The target is the putative monothiol glutaredoxin ycf64-like protein from Hypnea.

Target sequence: MQKNFNTTIETLIKQYPIVLFIKGDKYSQKCNFSKQAVDILNKFNIEYHTINVLNNKKLKDQLKIHSQWPTIPQLYINQEFIGGTDIIINLYKTLKLHEILEVHVNS

Starting minibinder sequence: SERYRRLRRASLVFESQLEVAVRQGASEEELIGLLRIFHQQDAILRGLVSVDDFVAAYLEHFRRRAAEGRLSEVEARVRGFRDLMAELLARVAQ

Structure prediction before any mutation:
């Protein structure tokens, strides 16, 4: 799994344009919040990467420190922290997520 | 412009973070803390306005929206932020 705290988070969010840190994987989420986040992102024709935090407590703790956000999931787009499930739901319902993701649909 | 697009995207994200925080019962002090972090993390905002002026302008816009009638606190705070960012985005568009 992940070996280094701060460098690993920065490396992962730099390596992938869209990163979602969840409990479980892209095909089998282990909590309802992670499932809701994945379900929303799957409504878009985008590529995104998921990172399972359940196998790395240090990564989970480091994410909370890095984002100053206390929960999982956490969404990052172009290295910027977006939010957890409640934020993702709000962006989707208000059609803001569609605008944020539009540039990634037509690469 | 690229600066306009980047600031607009950041503002949409923060607007949702603000709305969720208000709905979850965040105090005004907590909301001001979120505004300060948002300002600190955005180089375009730091070039447009000081953090103290940014917070003061937000509070002014919020209070103006709150005075308009029967807006909920959530609506007044979100629309106040939206009004502030519309002003700042217009300056970037120049």
């Amino acid at each position: 799994m992940q070996k280094n705290f701060n460098t690993t988070i920065e490396t992962l969010i730099k390596q992938y344009p869209i990163v979602l840190f969840i409990k479980g994987d892209k095909y089998s989420q282990k909590c309802n919040f992670s499932k809701q986040a994945v379900d929303i992102l799957n409504k878009f024709n985008i590529e995104y990467h998921t990172i399972n935090v359940l196998n790395n407590k240090k990564l989970k703790d480091q994410l909370k420190i890095h984002s100053q956000w206390p929960t999982i999931p956490q969404l990052y787009i172009n290295q910027e922290f977006i939010g957890g499930t409640d934020i993702i739901i709000n962006l989707y319902k208000t059609l803001k997520l569609h605008e944020i993701l539009e540039v990634h649909v037509n690469s | 412009s690229e600066r306009y697009r980047r600031l607009r995207r950041a503002s949409l994200v923060f607007e949702s973070q603000l709305e969720v925080a208000v709905r979850q019962g965040a105090s005004e002090e907590e909301l001001i803390g979120l505004l300060r972090i948002f300002h600190q993390q955005d180089a375009i905002l730091r070039g447009l306005v000081s953090v103290d002026d940014f917070v003061a302008a937000y509070l002014e816009h919020f209070r103006r929206r709150a005075a308009e009638g029967r807006l909920s606190e959530v609506e007044a705070r979100v629309r106040g932020f939206r009004d502030l960012m519309a002003e700042l985005l217009a300056r970037v568009a120049q």

All structures and effects described here are computed rather than measured in experiments.

## Variant 1

The binder changes from L to K at position 12 and E to F at position 19, both in helix 1. Originally, L12 rests against target K96 and E99, and E19 hydrogen-bonds to target N90. The variant is predicted to be a far weaker binder than the starting design, which remains the incumbent. No reliable bound arrangement emerges, though a lysine beside target K96 might be repelled.

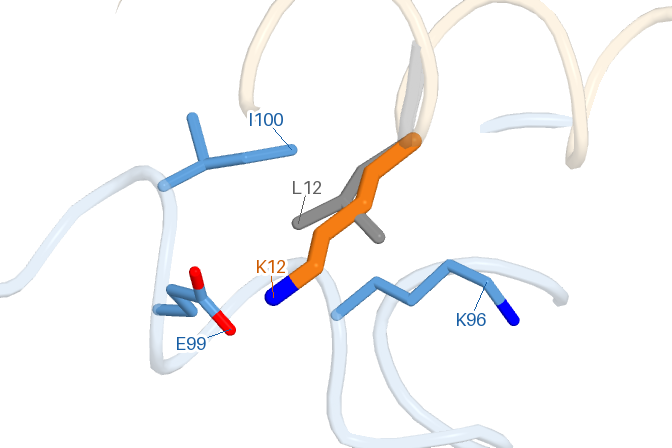
L to K at position 12, overlaid on the incumbent's pose, with the old side chain gray, the new one orange and target K96, E99 and I100 blue. These views use one predicted model apiece and draw its polar contacts as dashes; the text counts only contacts that most of the models share.

## Variant 2

The mutations are S to R at position 16 and V to I at position 20. Binder S16 hydrogen-bonds to target N90 and touches L91, while binder V20 lies against target D86, I87 and N90. The variant is expected to lose much of its affinity. Its placement is uncertain, perhaps because these close contacts leave little room for larger side chains.

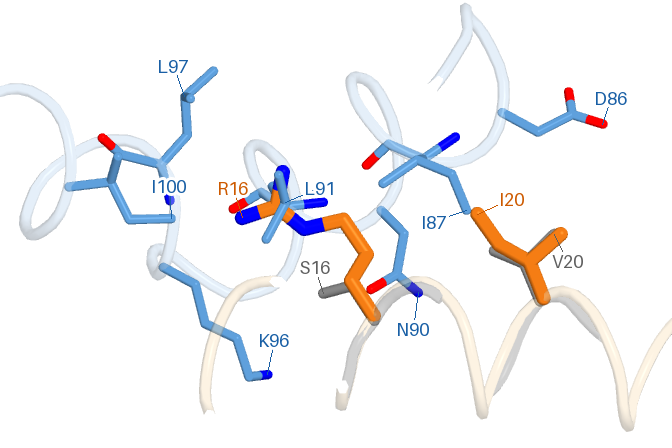
S to R at position 16 and V to I at position 20, overlaid on the incumbent's pose near target D86, I87, N90 and L91.

## Variant 3

This variant combines R to K at position 9, L to Y at position 12 and E to R at position 15. Binder R9 grazes target I100, while binder L12 and E15 both contact target K96, the latter through a salt bridge. I read the prediction as a large loss for binding. No dependable pose results, but reversing the charge at position 15 plausibly turns attraction into repulsion.

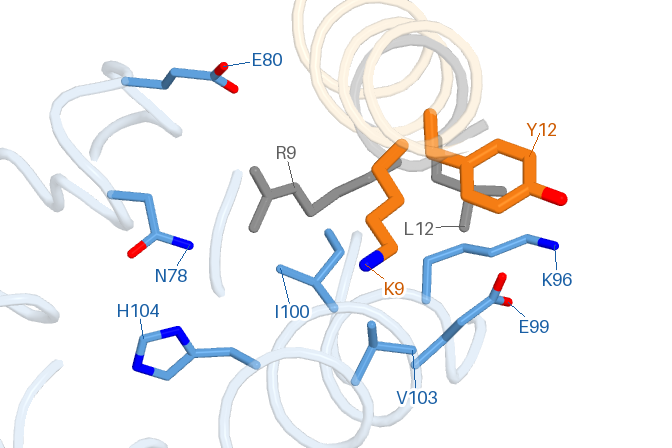
L to Y at position 12 and R to K at position 9, near target K96, E99 and I100.

## Variant 4

Q to K at position 24 accompanies Q to R at position 41. Binder Q24 hydrogen-bonds to target D86, whereas Q41, in binder helix 2, has no stable partner. Benchmarked against the incumbent, the variant ranks higher for predicted binding and replaces it. The new K24 forms a salt bridge with D86, and R41 brushes target H66 and S67. The charge pair is a plausible cause, although neither mutation is tested alone.

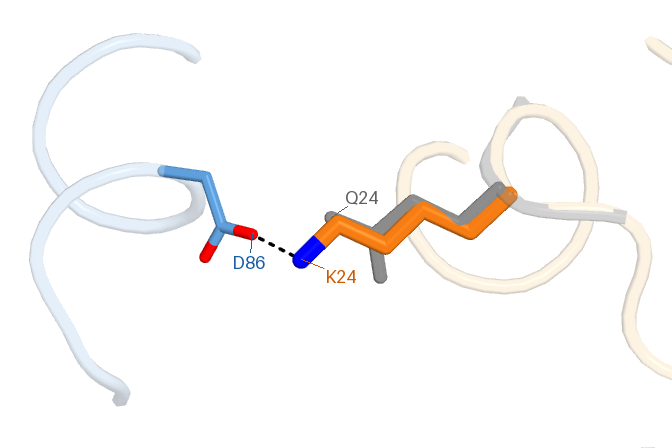
Q to K at position 24, beside target D86.

## Variant 5

The mutations are V to T at position 13 and Q to E at position 40. Binder V13 sits against target I82 and I100, and binder Q40 makes no lasting contact. Predicted binding is about on par with the incumbent, which stays. The similarly sized T13 keeps I82, binder L12 picks up I100, and E40 remains unengaged, so packing seems merely redistributed.

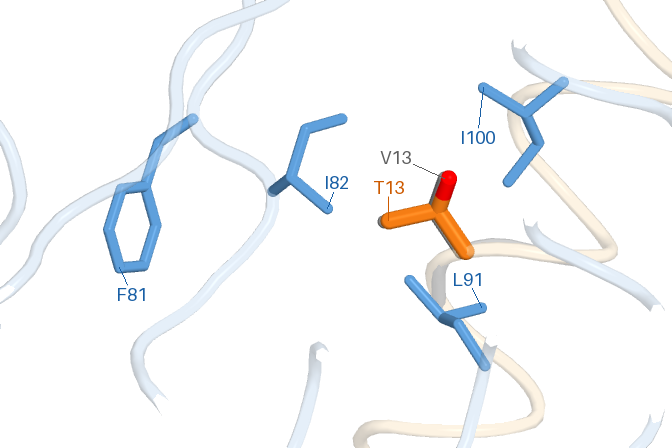
V to T at position 13, near target I82 and I100.

## Variant 6

R to K at position 9 is paired with E to F at position 19. In the incumbent, R9 leans on target I100 and E19 skims target N90. The variant is modelled as a far weaker binder. K9 shifts to target V103 and F19 covers N90, while binder E15 and V20 lose their packing against target K96 and N90, respectively. The new contacts may come at the cost of how helix 1 sits.

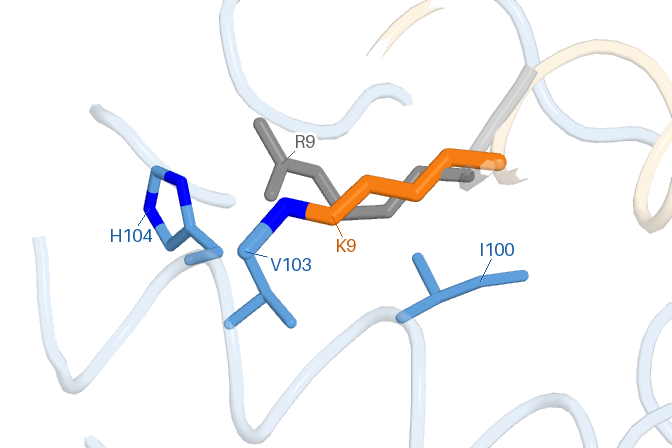
R to K at position 9, near target I100, V103 and H104.

## Variant 7

E to T at position 19 and R to A at position 41 replace residues that lightly touch the target, the first at N90 and the second at H66 and S67. The variant is predicted to lose affinity sharply. It cannot be placed with confidence, and such faint original contacts do not explain so large a loss.

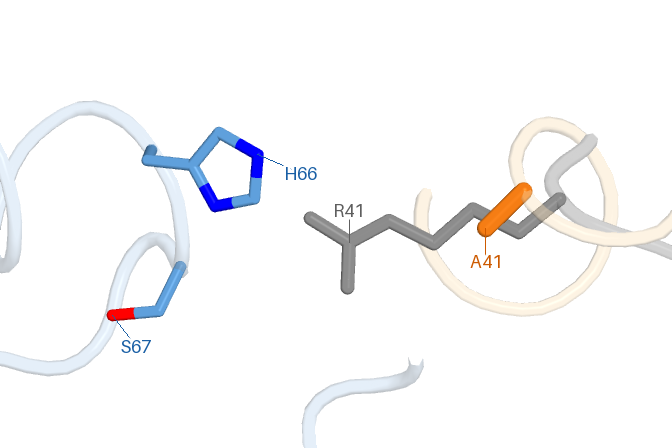
R to A at position 41, near target H66 and S67.

## Variant 8

V to T at position 13 and Q to E at position 40 return, now with F to H at position 14. Of the old residues, only V13 consistently touches the target, at I82 and I100. The prediction amounts to a gain for binding, and this variant becomes the incumbent.

T13 retains I82, E40 grazes target Q68, and binder L12 and R41 gain packing against target I100 and F81, respectively. Only H14 distinguishes this design from variant 5, so it makes the difference in this background. Because it has no regular target contact, its effect is probably indirect.

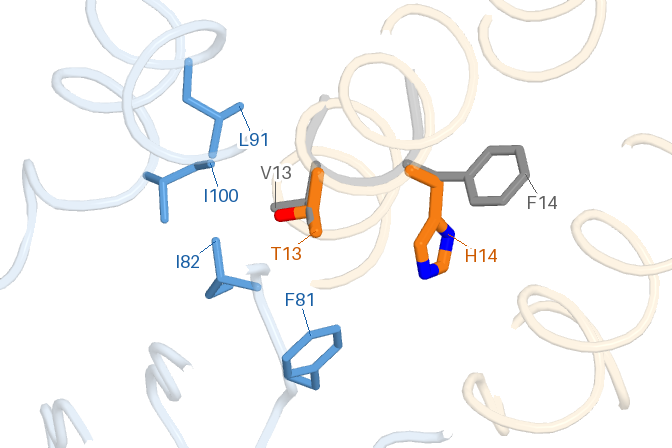
V to T at position 13 and F to H at position 14, with target F81, I82 and I100.

## Variant 9

E to D at position 15 comes with R to K at position 41. Binder E15 lies along target K96 and pairs with its charge, while binder R41 hydrogen-bonds to the target's S67 backbone and rests on F81. Against the incumbent, the variant ranks lower for predicted binding. D15 keeps the salt bridge without the packing, and K41 leaves F81 and bonds to the target's H66 backbone. Binder R9 also loses target I100. Both charges are conserved, suggesting that reach and shape matter too.

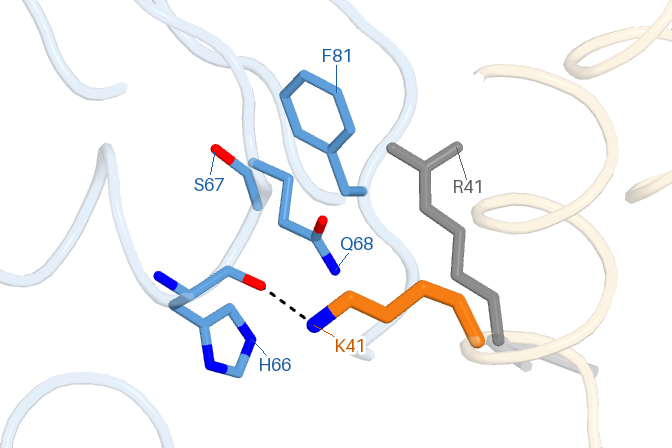
R to K at position 41, near target H66, S67 and F81.

## Variant 10

The mutations are H to F at position 14, K to Q at position 24 and A to R at position 57. Of these binder residues, only K24 engages the target, through its salt bridge with D86. Binding is expected to be much weaker than the incumbent's. Q24 offers only a hydrogen bond, and F14 and R57 find no partner. Binder R9 and L12 lose target I100, and binder R41 loses its bond to target S67. Undoing parts of two earlier gains probably contributes.

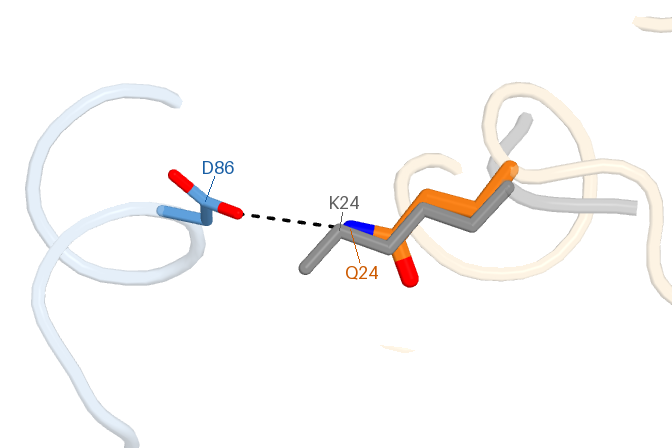
K to Q at position 24, beside target D86.

## Variant 11

Helix 1 receives R to H at position 8, R to F at position 9 and T to Y at position 13. Binder R8 forms a salt bridge with target E99, while R9 and T13 touch target I100 and I82, respectively. The variant is predicted to be about as effective a binder as the incumbent, which is retained.

H8 hydrogen-bonds to E99, and F9 covers target I100 and V103. Y13 hydrogen-bonds to target E80 and contacts I82 and I100, and binder Q17 reaches target W69. The added contacts may offset the lost salt bridge.

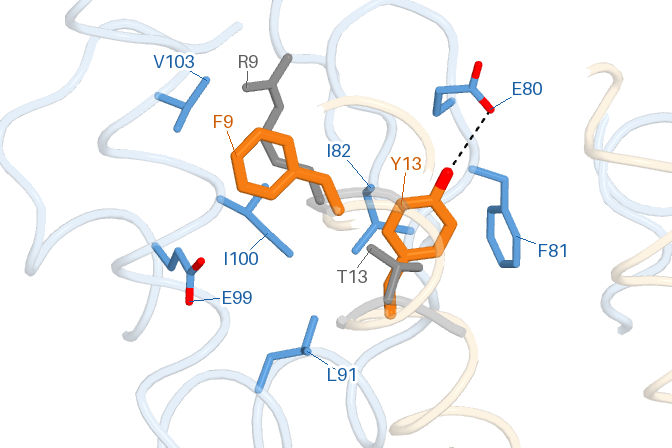
T to Y at position 13 and R to F at position 9, near target E80, I82, I100 and V103.

## Variant 12

Helix 2 receives I to A at position 37 and E to V at position 40. Binder I37 presses against target Q68, which E40 only brushes. The variant is expected to lose affinity. Neither replacement maintains a target contact, and binder R41 loses its hold on target S67 and F81. This suggests that the helix 2 contacts support one another.

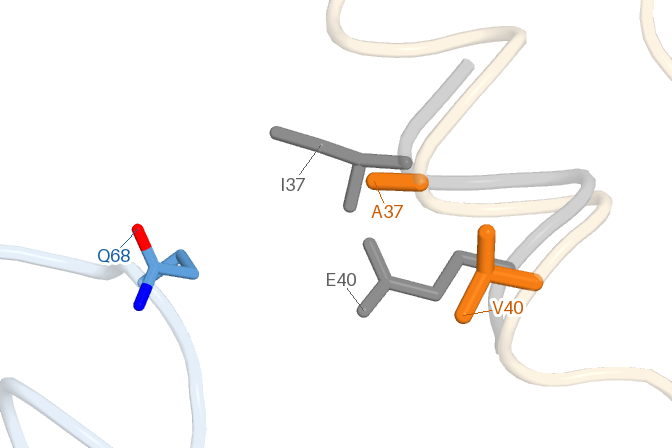
I to A at position 37 and E to V at position 40, near target Q68.

## Variant 13

R to G at position 8 is combined with L to I at position 12. Binder R8 pairs with target E99, and binder L12 nestles among target K96, E99 and I100. I take the computed result as a heavy loss for binding. G8 loses the salt bridge, I12 no longer reaches E99, and binder R9 moves from target I100 to V103. Glycine and the β-branched isoleucine may also make helix 1 less stable.

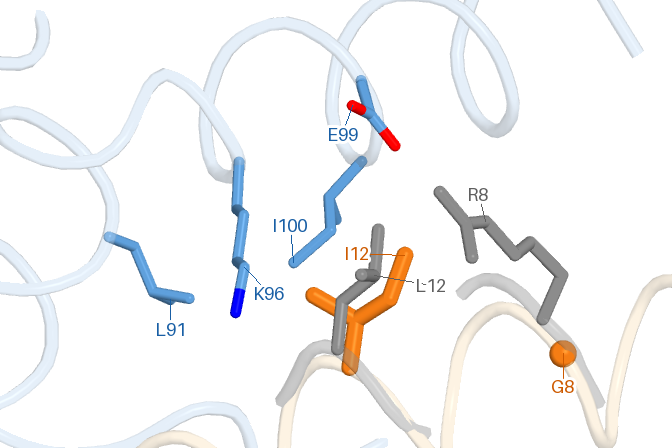
L to I at position 12 and R to G at position 8, near target K96, E99 and I100.

## Variant 14

The mutations are S to F at position 16, Q to V at position 17 and I to V at position 37. Binder S16 hydrogen-bonds to target N90 and touches L91; binder Q17 bonds to the target's I82 backbone and touches I87; binder I37 meets target Q68. The variant ranks far below the incumbent for predicted binding. No trustworthy pose is found, but neither the F16 nor the V17 side chain can supply those hydrogen bonds, and phenylalanine may be too bulky.

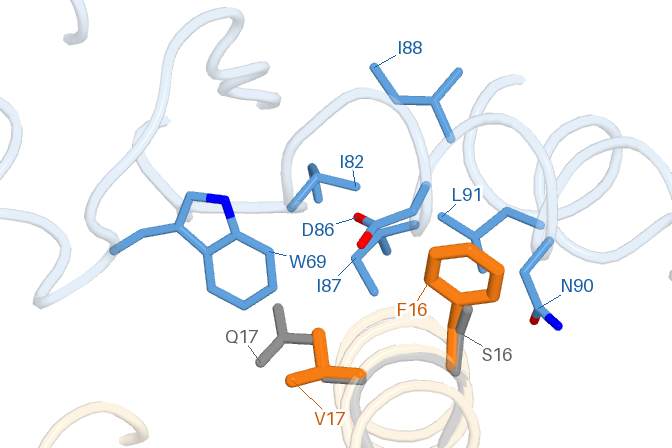
Q to V at position 17 and S to F at position 16, overlaid on the incumbent's pose near target I82, I87, N90 and L91.

## Variant 15

I to E at position 44, in helix 3, accompanies L to F at position 88, in helix 5. Neither original residue is in sustained contact with the target. The variant is predicted to show stronger binding and becomes the incumbent. The replacements are equally unengaged, so contacts do not explain the gain, although an effect on the binder's own fold is possible.

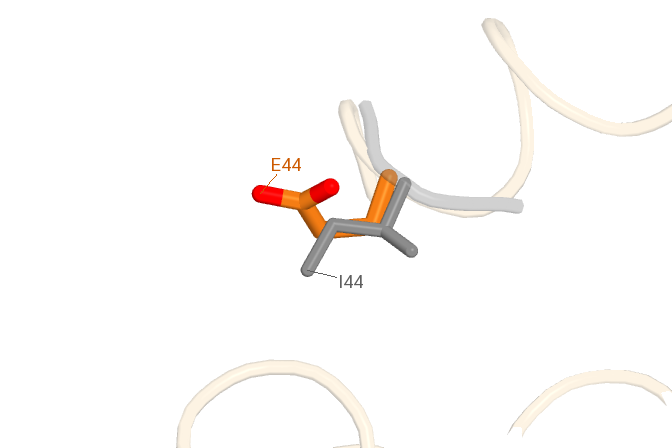
I to E at position 44, with no target residue close enough to draw.

## Variant 16

R to N at position 6 comes with L to M at position 12. Binder R6 grazes target E80, and binder L12 contacts target K96, E99 and I100. The variant is modelled as a far weaker binder than the incumbent. N6 has no partner, M12 loses I100, and binder E15 loses its packing against K96. Flexible methionine may fill this site less well than leucine, though N6 could also contribute.

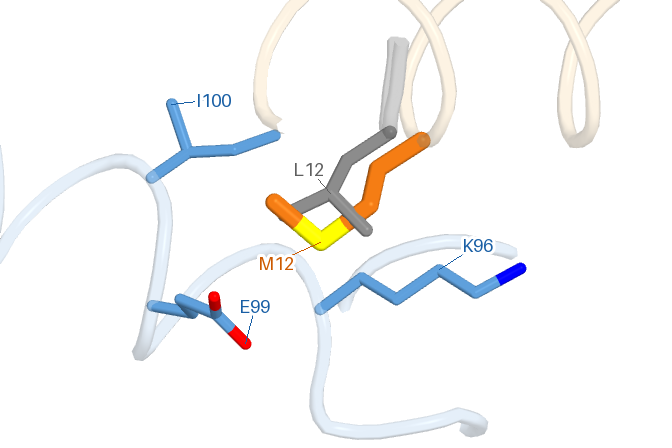
L to M at position 12, near target K96, E99 and I100.

## Variant 17

This variant carries R to K at position 6, R to F at position 9 and L to F at position 12. Both arginines skim target E80, R9 also brushes target N78 and I100, and L12 sits among target K96, E99 and I100. The variant is expected to lose affinity. K6 forms a salt bridge with E80, F9 contacts E99 and I100, and F12 keeps leucine's partners. However, binder E15 no longer lies against K96, perhaps because the larger F12 disturbs their fit.

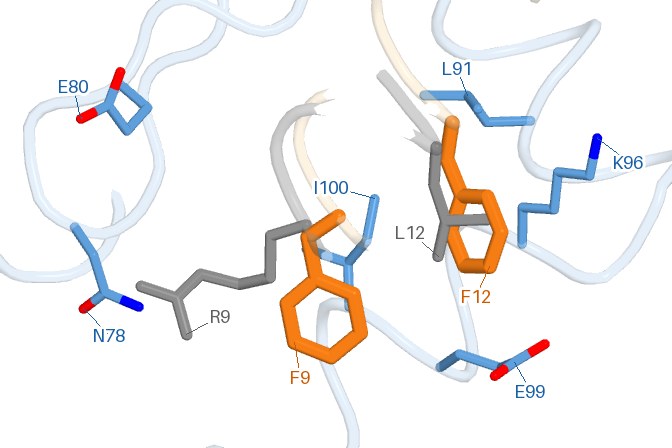
L to F at position 12 and R to F at position 9, near target K96, E99 and I100.

## What the target asks of a binder

The best design is variant 15, whose predicted binding is far better than the starting design's and whose interface is modelled with confidence. It carries forward T13, H14, K24, E40, R41, E44 and F88.

Final sequence: SERYRRLRRASLTHESQLEVAVRKGASEEELIGLLRIFHERDAELRGLVSVDDFVAAYLEHFRRRAAEGRLSEVEARVRGFRDLMAEFLARVAQ

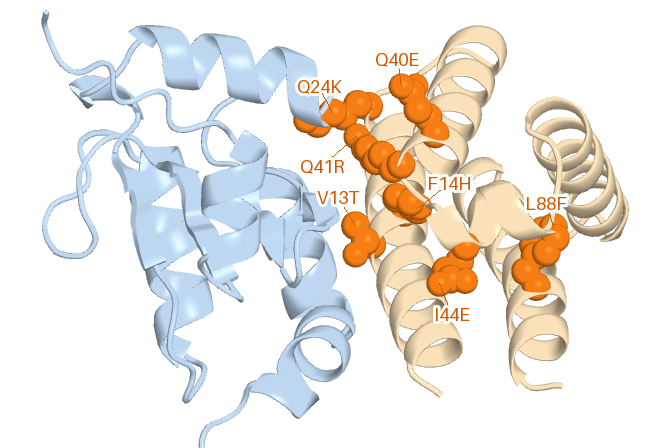
The final complex, with the target pale blue, the binder pale orange and side chains that differ from the start as orange spheres.

The predictions favor a binder whose helix 1 lays compact side chains across the target's I82, I87, L91 and I100, with complementary charges toward either end. Binder L12, T13 and V20 supply packing, a small S16 hydrogen-bonds to target N90 alongside binder E19, and Q17 reaches the target's I82 backbone. Binder R8, E15 and K24 pair with target E99, K96 and D86, respectively. On helix 2, the predictions favor I37 and E40 against target Q68, and an arginine at position 41 spanning target S67 and F81. Away from the contacts, binder H14 and the combination of E44 and F88 are worth retaining.

Because mutations come in groups, the cautions are inferences. The predictions disfavor replacing binder L12 or E19, enlarging position 16, putting glycine at position 8, removing the charge at position 24 and shortening the side chains at positions 15, 37 and 41. Positions 9 and 13 can accommodate aromatic rings, but extra contacts alone do not ensure stronger predicted binding.